# A minibinder for a predicted Chloroflexota acetyltransferase

The starting design is a 66-residue helical minibinder that rests its second and third helices and a short tail against a predicted acetyltransferase from Chloroflexota, possibly one domain of a larger protein.

Target: MSTAFILIPAQTDDAPFLLAVYASTRADELALVDWSAEQKQAFTSMQFDAQSRHYAAYYPEAEYFIIQQGGARIGRLIVERKPKTLLLMDIALLPEYRCQGTGTAILRDLMNEACQTHKTVVLHVESFNPARRLYERLGFRAVSENGIYLEMEWRSEEDRDER

Starting design: MEIREILKEIIKRIAEVLPDEFAEFAKERFDEQMEKSGDDDDGIEDLVNLVKLFIRFVERLLFGPN

Structure prediction before any mutation:
């Protein structure tokens, strides 16, 4: 099974797809409330809009990508490339494309880029998020906590002695 | 302070952080849940779950990407 992927810069007309990816990541928490489908949709749309405005205000250099595989749009990737860091702001796949090695392949590609450009990869993850275990297996380590979030970072072995 | 009053105050504070239309949504959902919920433990738990959802929303905004 191929884990090949392509990153396509997101365009304005991709917003409905990006919302669908976002909503899929919120499904488990929305199961906790007794709301109509319309209310749940309104809530996820509001969260998506608020996140989008927050990212635009605080991460103006962020780059937004559609993850494509075999001609299908399968997820989104948001990164901010800074001189010393590659900030992984979001990586999410639609449910049917998860747990097939594609997420790992994307992360390794970013880690290879960071290695080649002498950058640290940084992300923030909720401490209870299952993805934390994947990041740890790939060599990320927690470097600080802020509320329910862990800041995790990865640095290539060649670059670690420079900290 | 009674737990329902504490939860109401939390929603009020959340609404102050959110844009107006989102704040209205949060208040409406809380008021609806308050009307449905009794004073028993199950009713309080439903209110707590709703408030937790909005707390997570605000936390995602304040602490950046992920």
């Amino acid at each position: 099974m191929s884990t090949a992927f392509i990153l396509i810069p997101a365009q304005t007309d991709d917003a409905p797809f990006l919302l669908a990816v976002y909503a899929s990541t919120r499904a488990d928490e929305l199961a906790l409330v007794d709301w109509s489908a319309e209310q749940k949709q309104a809530f996820t749309s509001m969260q998506f809009d608020a996140q989008s405005r927050h990212y635009a205000a605080y991460y103006p250099e962020a780059e937004y990508f559609i993850i494509q595989q075999g001609g299908a749009r399968i997820g989104r990737l948001i990164v901010e490339r800074k001189p010393k860091t590659l900030l992984l702001m979001d990586i999410a796949l639609l449910p049917e494309y998860r747990c097939q090695g594609t997420g790992t392949a994307i992360l390794r590609d970013l880690m290879n880029e960071a290695c080649q450009t002498h950058k640290t990869v940084v992300l923030h993850v909720e401490s209870f998020n299952p993805a934390r275990r994947l990041y740890e297996r790939l060599g990320f380590r927690a470097v600080s906590e802020n509320g329910i979030y862990l800041e995790m970072e990865w640095r290539s072995e060649e670059d670690r002695d420079e900290r | 302070m009674e737990i329902r009053e504490i939860l109401k105050e939390i929603i009020k504070r959340i609404a102050e952080v959110l844009p107006d239309e989102f704040a209205e949504f949060a208040k409406e959902r809380f008021d609806e849940q308050m009307e449905k919920s009794g004073d028993d433990d199950d009713g309080i738990e439903d209110l707590v779950n709703l408030v937790k959802l909005f707390i997570r929303f605000v936390e995602r905004l304040l602490f950046g990407p992920n």

Binder F22, F25, L50, L53, F54 and F57 cover a largely hydrophobic patch formed by target W35, F43, M46 and A50. Binder R56 and R60 pair with target E29, and R60 also with E126. The tail lies near target H54, Y55 and Y59. All structures and binding effects described here are computed predictions, not experimental measurements. Each mutant is built on the current lead and compared with it.

Mutant 1. F22Y+F25L+G64M alters the second helix and the tail. Binder F22 packs against target M46 and A50, F25 against W35, F43 and M46, and G64 only grazes H54 and Y55. The mutant scores below the starting design. Y22 gains hydrogen bonds to target R53 and the M46 backbone, and M64 reaches target Q51 and H54, but L25 loses target W35. The smaller side chain at 25 may cost more than the other swaps return.

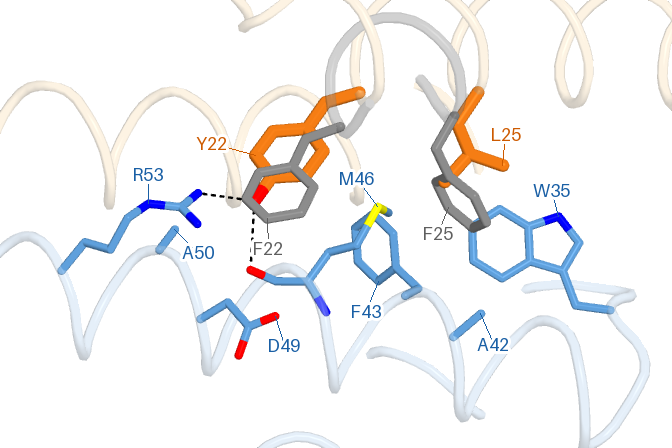
F25L and F22Y near target W35, F43, M46 and R53, with old side chains in gray, new ones in orange and target residues in blue. Each close-up shows one of several predicted models, with close polar atoms joined by dashes; the text counts only contacts that most of the models share.

Mutant 2. F22Y+R29L+E32D+G64M repeats two of those swaps and adds two on the second helix, where binder R29 lies against target W35 and Q39 and E32 skims Q39. It scores above the starting design and becomes the current lead. Y22 keeps its packing while hydrogen-bonding to target D49, R53 and the M46 backbone. L29 covers target W35 and Q39, D32 hydrogen-bonds to Q39, and M64 packs on Q51 and H54. Added polar contacts and a nonpolar partner for the tryptophan probably help, though no swap is isolated.

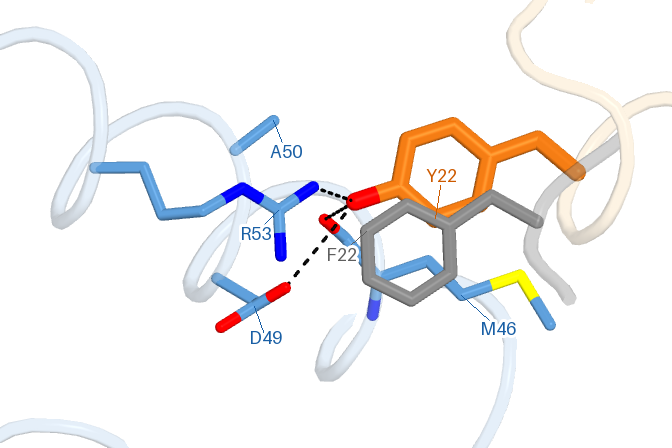
F22Y with target M46, D49, A50 and R53.

Mutant 3. In Y22M+L53R+R56Q+M64W, the outgoing residues are binder Y22 with its hydrogen bonds, L53 on target E29, V33, W35 and F43, R56 on F128, and M64 on Q51 and H54. The result scores below the current lead. W64 spreads over more of the target, but M22 retains only target M46, and Q56 leaves F128. R53 keeps the leucine's neighbours while bringing charge into a mostly nonpolar site, a likely further cost.

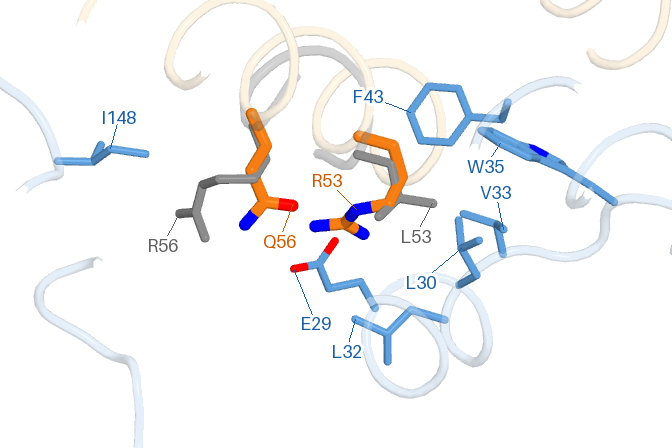
L53R and R56Q with target E29, V33, W35 and F43.

Mutant 4. K36V+R60I+F63L+M64Q spans the interface. Binder K36 forms a salt bridge to target D34. R60 bridges to target E29 and E126, hydrogen-bonds to Q47 and lies against the like-charged R26. F63 covers target N146, G147 and Y149, and M64 touches Q51 and H54. This mutant scores far below the current lead, and no reliable binding mode emerges. Removing both positive partners of the target's acidic residues is a plausible cause.

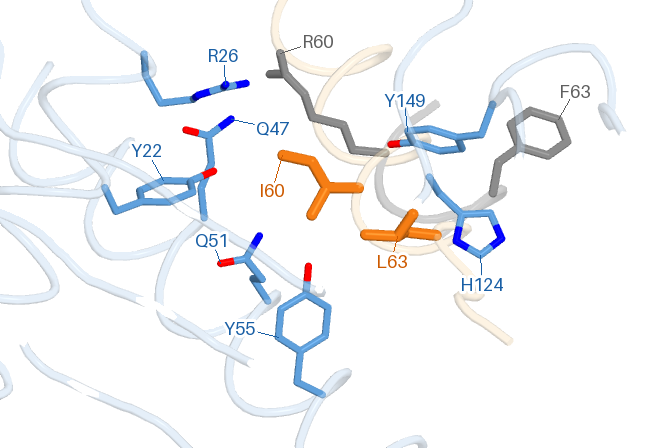
R60I and F63L with target R26, Q47, H124 and Y149.

Mutant 5. F63N+P65Q replaces binder F63, on target N146, G147 and Y149, and P65, which packs on target H124 and Y149 and makes backbone hydrogen bonds to H54 and Y59. The pair scores far below the current lead. N63 keeps only target Y149, Q65 hardly reaches H54, and binder N66 loses target Y58 and Y59. The tail appears to loosen without the aromatic ring and the rigid proline.

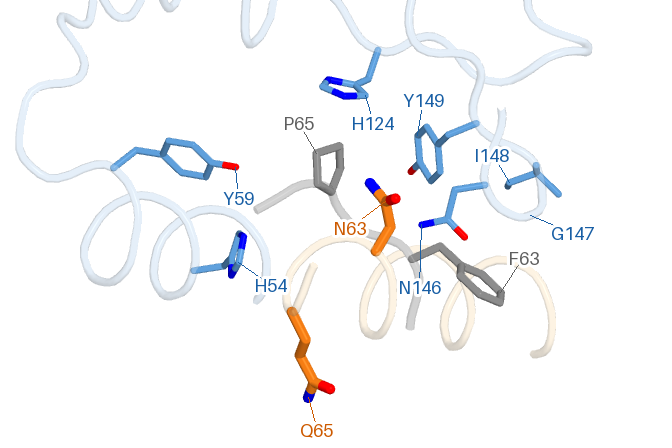
F63N and P65Q with target H54, Y59, H124, N146 and Y149.

Mutant 6. Q33Y+N49Q+F57M+R60N changes two hydrogen-bonding residues, binder Q33 at target D34 and N49 at the L32 backbone. It also replaces F57, on target F43, M46 and Q47, and R60, between E29 and E126. It scores far below the current lead and cannot be placed on the target with confidence. As in mutant 4, the R60 salt bridges are forfeited, although the other swaps may share the blame.

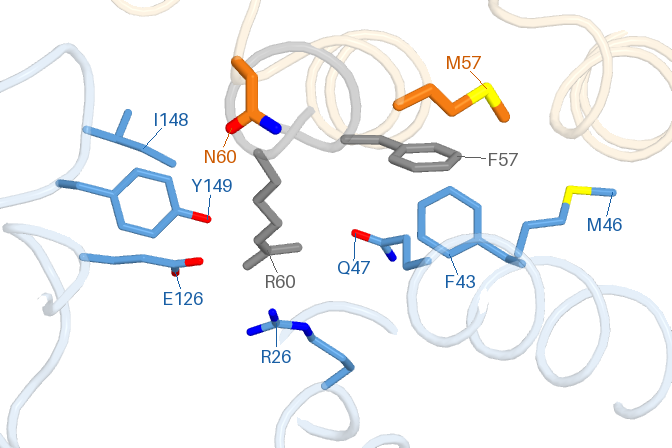
R60N and F57M with target R26, F43, M46, Q47 and E126, the mutant laid onto the earlier design's pose.

Mutant 7. R56E+F57L swaps neighbours on the third helix, binder R56 resting on target F128 and F57 on F43, M46 and Q47. Again the mutant scores far below the current lead, with no dependable pose. A glutamate near target E29 could be repelled, and leucine offers less packing surface than phenylalanine. Either could account for the result.

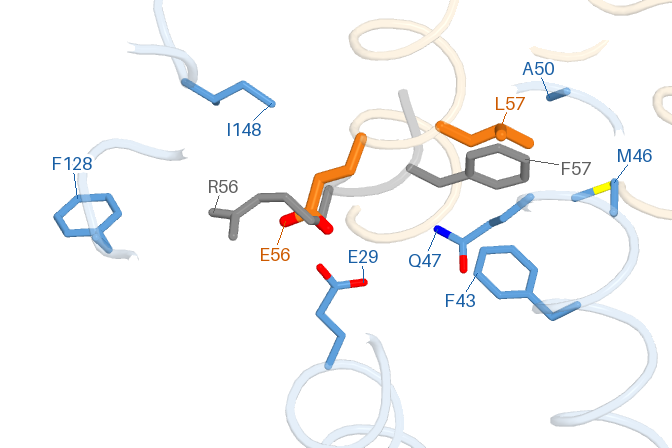
F57L and R56E with target E29, F43, M46, Q47 and F128.

Mutant 8. L50V+R56G+V58T+P65Q involves binder L50 on target W35, R56 on F128, P65 on H124 and Y149, and V58, which has no stable target contact. The combination scores far below the current lead. V50 still meets target W35, but G56 and T58 make no lasting contact and Q65 only brushes H54. The lost proline contacts are a likely cause, and glycine may also weaken the helix.

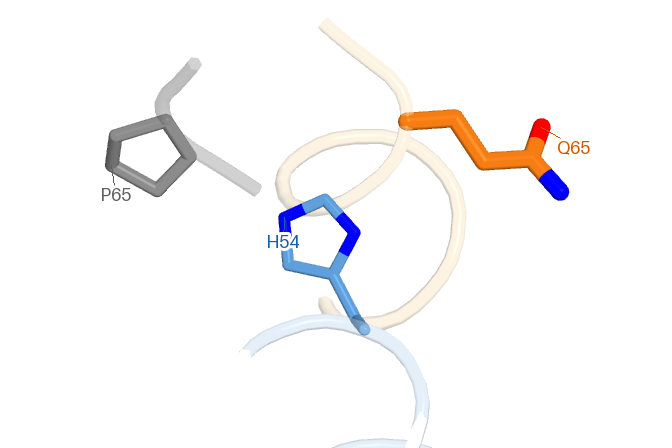
P65Q with target H54, the old binder laid onto the new pose.

Mutant 9. D46A+F63Y changes binder D46, which sits near the like-charged target D34, and F63, on target N146, G147 and Y149. This mutant scores above the current lead and takes its place. A46 makes no stable contact, while Y63 keeps all of the phenylalanine's partners. Relief of charge repulsion is the simplest explanation, but a contribution from the tyrosine cannot be excluded.

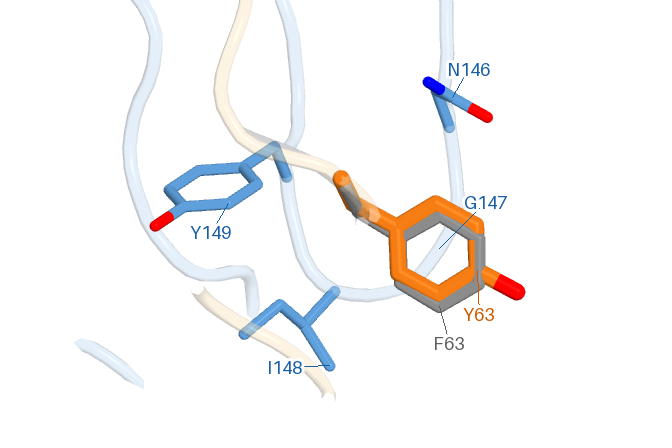
F63Y with target N146, G147, I148 and Y149.

Mutant 10. I3E+S37H+D40S alters the first helix, the second helix and the loop after it, at positions with no stable target contact. It scores above the current lead, and all three swaps are carried forward. H37 hydrogen-bonds to target D34 and binder Q33 now packs on target W35, while E3 and S40 still have no steady partner. The added bond to D34 may explain the gain, though indirect effects are possible.

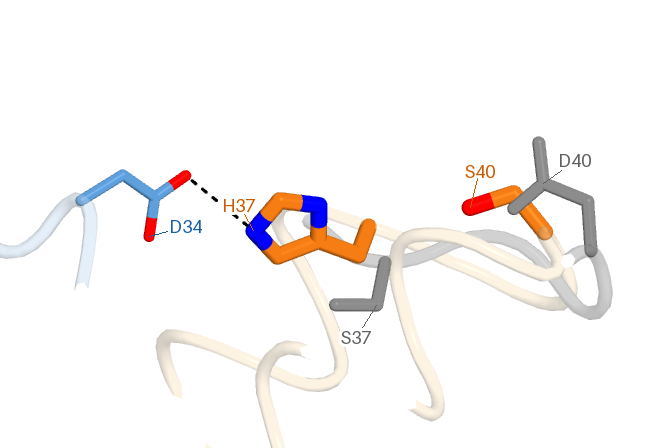
S37H and D40S with target D34.

Mutant 11. In N49P+N66D, binder N49 starts out hydrogen-bonded to the target L32 backbone, and N66 packs on target Y58 with a backbone hydrogen bond to Y59. The mutant scores below the current lead. D66 preserves both contacts, whereas P49 only grazes target L32 and V33. Proline cannot donate the lost hydrogen bond and may distort the third helix, which makes it the likelier cause.

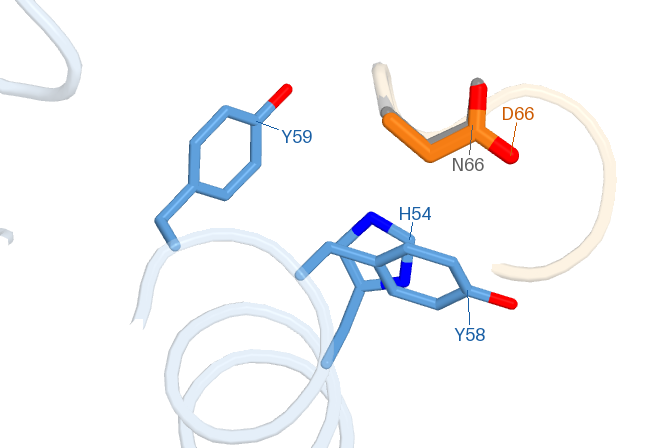
N66D with target H54, Y58 and Y59.

Mutant 12. Y22W+F54N exchanges two aromatics: binder Y22, which packs on target M46 and A50 and hydrogen-bonds to D49 and the M46 backbone, and F54, on target F43. It scores far below the current lead, and the pose shifts. W22 packs on target F43 and M46 without the hydrogen bonds, N54 loses contact, and binder F57 slips off F43 and M46. The hydrophobic cluster seems sensitive to the shape of its members.

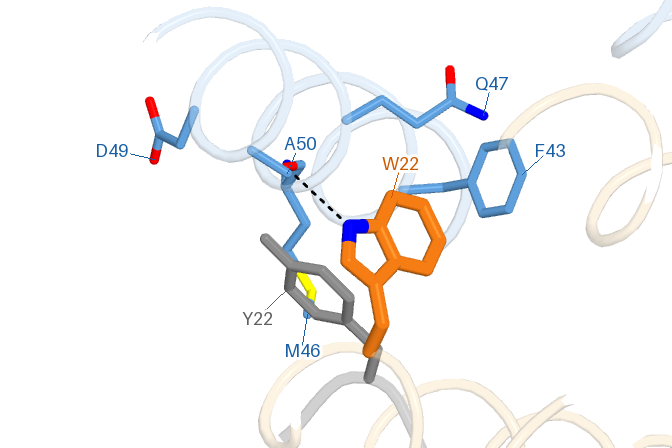
Y22W with target F43, M46, D49 and A50.

Mutant 13. K36N+P65D replaces binder K36, held to target D34 by a salt bridge and a backbone hydrogen bond, and P65, which contacts target H54, Y59, H124 and Y149. The double swap scores far below the current lead. N36 lets go of target D34, and D65 lands against the like-charged target E126. Both changes probably worsen the electrostatic fit.

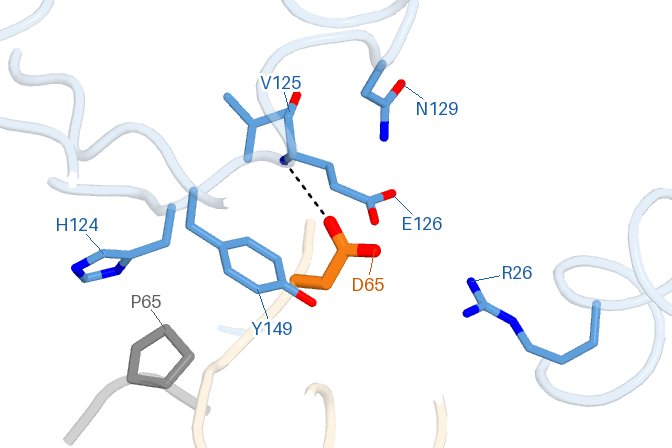
P65D with target H124, E126 and Y149, the old binder laid onto the new pose.

Mutant 14. F25L+V58T+P65Q revisits binder F25, now on target Q39, A42, F43 and M46, along with the noncontacting V58 and P65 on target H124 and Y149. It scores far below the current lead. L25 loses target Q39, T58 gains no partner, and Q65 again barely reaches H54. Every replacement of P65 has accompanied a large drop, which suggests that the proline seats the tail.

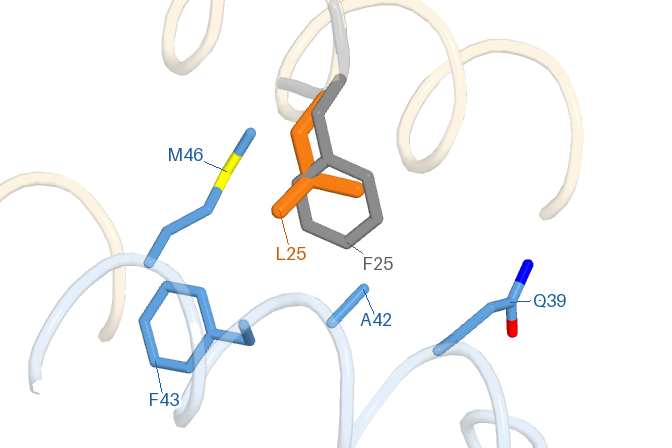
F25L with target Q39, A42, F43 and M46.

Mutant 15. L50Y+L61A enlarges binder L50, on target W35, and trims L61, which just touches target A50. The mutant scores far below the current lead. Y50 still packs on target W35 and A61 makes no stable contact, while binder Y22, P65 and N66 each lose an interaction. The local contacts explain little of so large a drop; disturbed packing within the binder is one possibility.

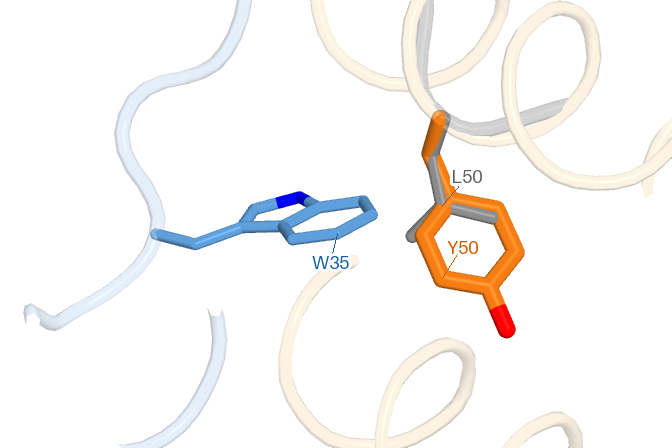
L50Y with target W35.

Mutant 16. Y22I+Q33I+E59M puts nonpolar side chains in place of binder Y22, at target M46, D49 and A50, Q33, on W35, and E59, on I148. This set scores far below the current lead. M59 adds target Y149, but I22 keeps only M46 and I33 loses contact. Binder K36 and H37 also lose hydrogen bonds to target D34. As with methionine and tryptophan at 22, the missing tyrosine hydroxyl may matter.

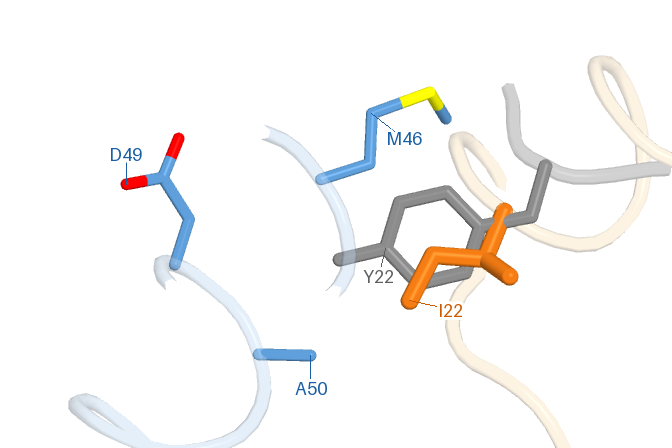
Y22I with target M46, D49 and A50.

Mutant 17. L50V+V51L+N66Q changes binder L50, on target W35, V51, which has no stable target contact, and N66, at target Y58 and Y59. It scores about level with the current lead, which is retained. V50 keeps target W35, L51 gains no partner, and Q66 keeps Y58 but loses the bond to Y59. These conservative swaps appear tolerated, so L50V is unlikely to be the main problem in mutant 8.

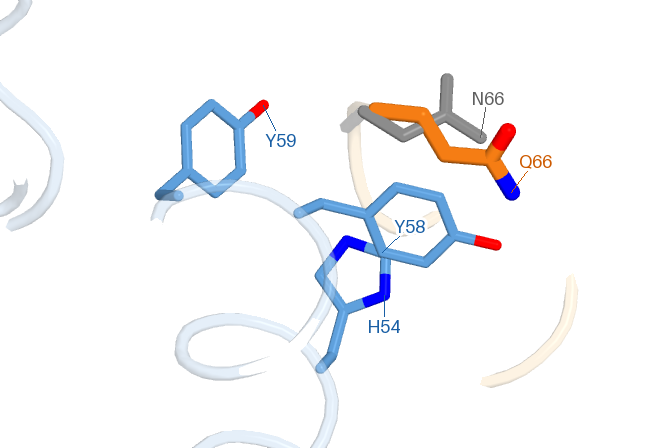
N66Q with target H54, Y58 and Y59.

The best design overall is mutant 10, which carries I3E+F22Y+R29L+E32D+S37H+D40S+D46A+F63Y+G64M. It scores far above the starting design, and its interface is predicted with confidence.

Final design: MEEREILKEIIKRIAEVLPDEYAEFAKELFDDQMEKHGDSDDGIEALVNLVKLFIRFVERLLYMPN

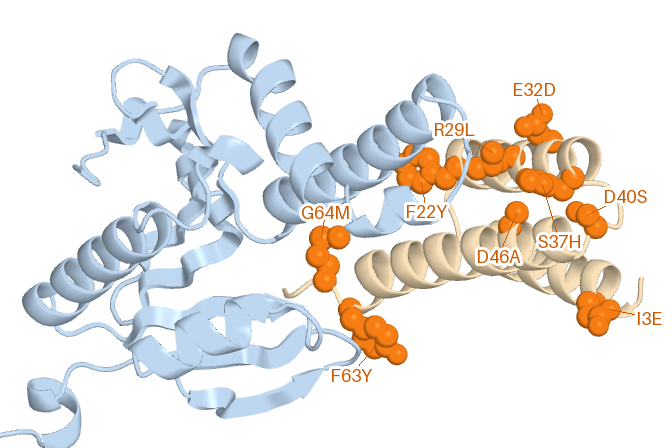
The final complex, with the target in pale blue, the binder in pale orange and side chains that differ from the start as orange spheres.

Because the swaps come in groups, preferences at single positions remain inferences. The predictions favor a hydrophobic face over target W35, F43 and M46, built from binder F25, F54 and F57, leucines at 29 and 53, and leucine or valine at 50. At its rim they favor tyrosine at 22, which both packs and hydrogen-bonds, with D32 reaching target Q39 and N49 the target L32 backbone.

The target's acidic residues appear to want positive or hydrogen-bonding partners: binder R60 for target E29 and E126, and binder K36 and H37 for target D34. Arginine is also favored at binder 56, against target F128. Toward the tail, the predictions favor an aromatic at 63 against target Y149, methionine at 64 against Q51 and H54, and proline at 65 against H124 and Y149. They argue against acidic side chains at binder 46, 56 and 65, charge at 53, proline at 49, smaller replacements for the interface aromatics, and loss of R60 or P65.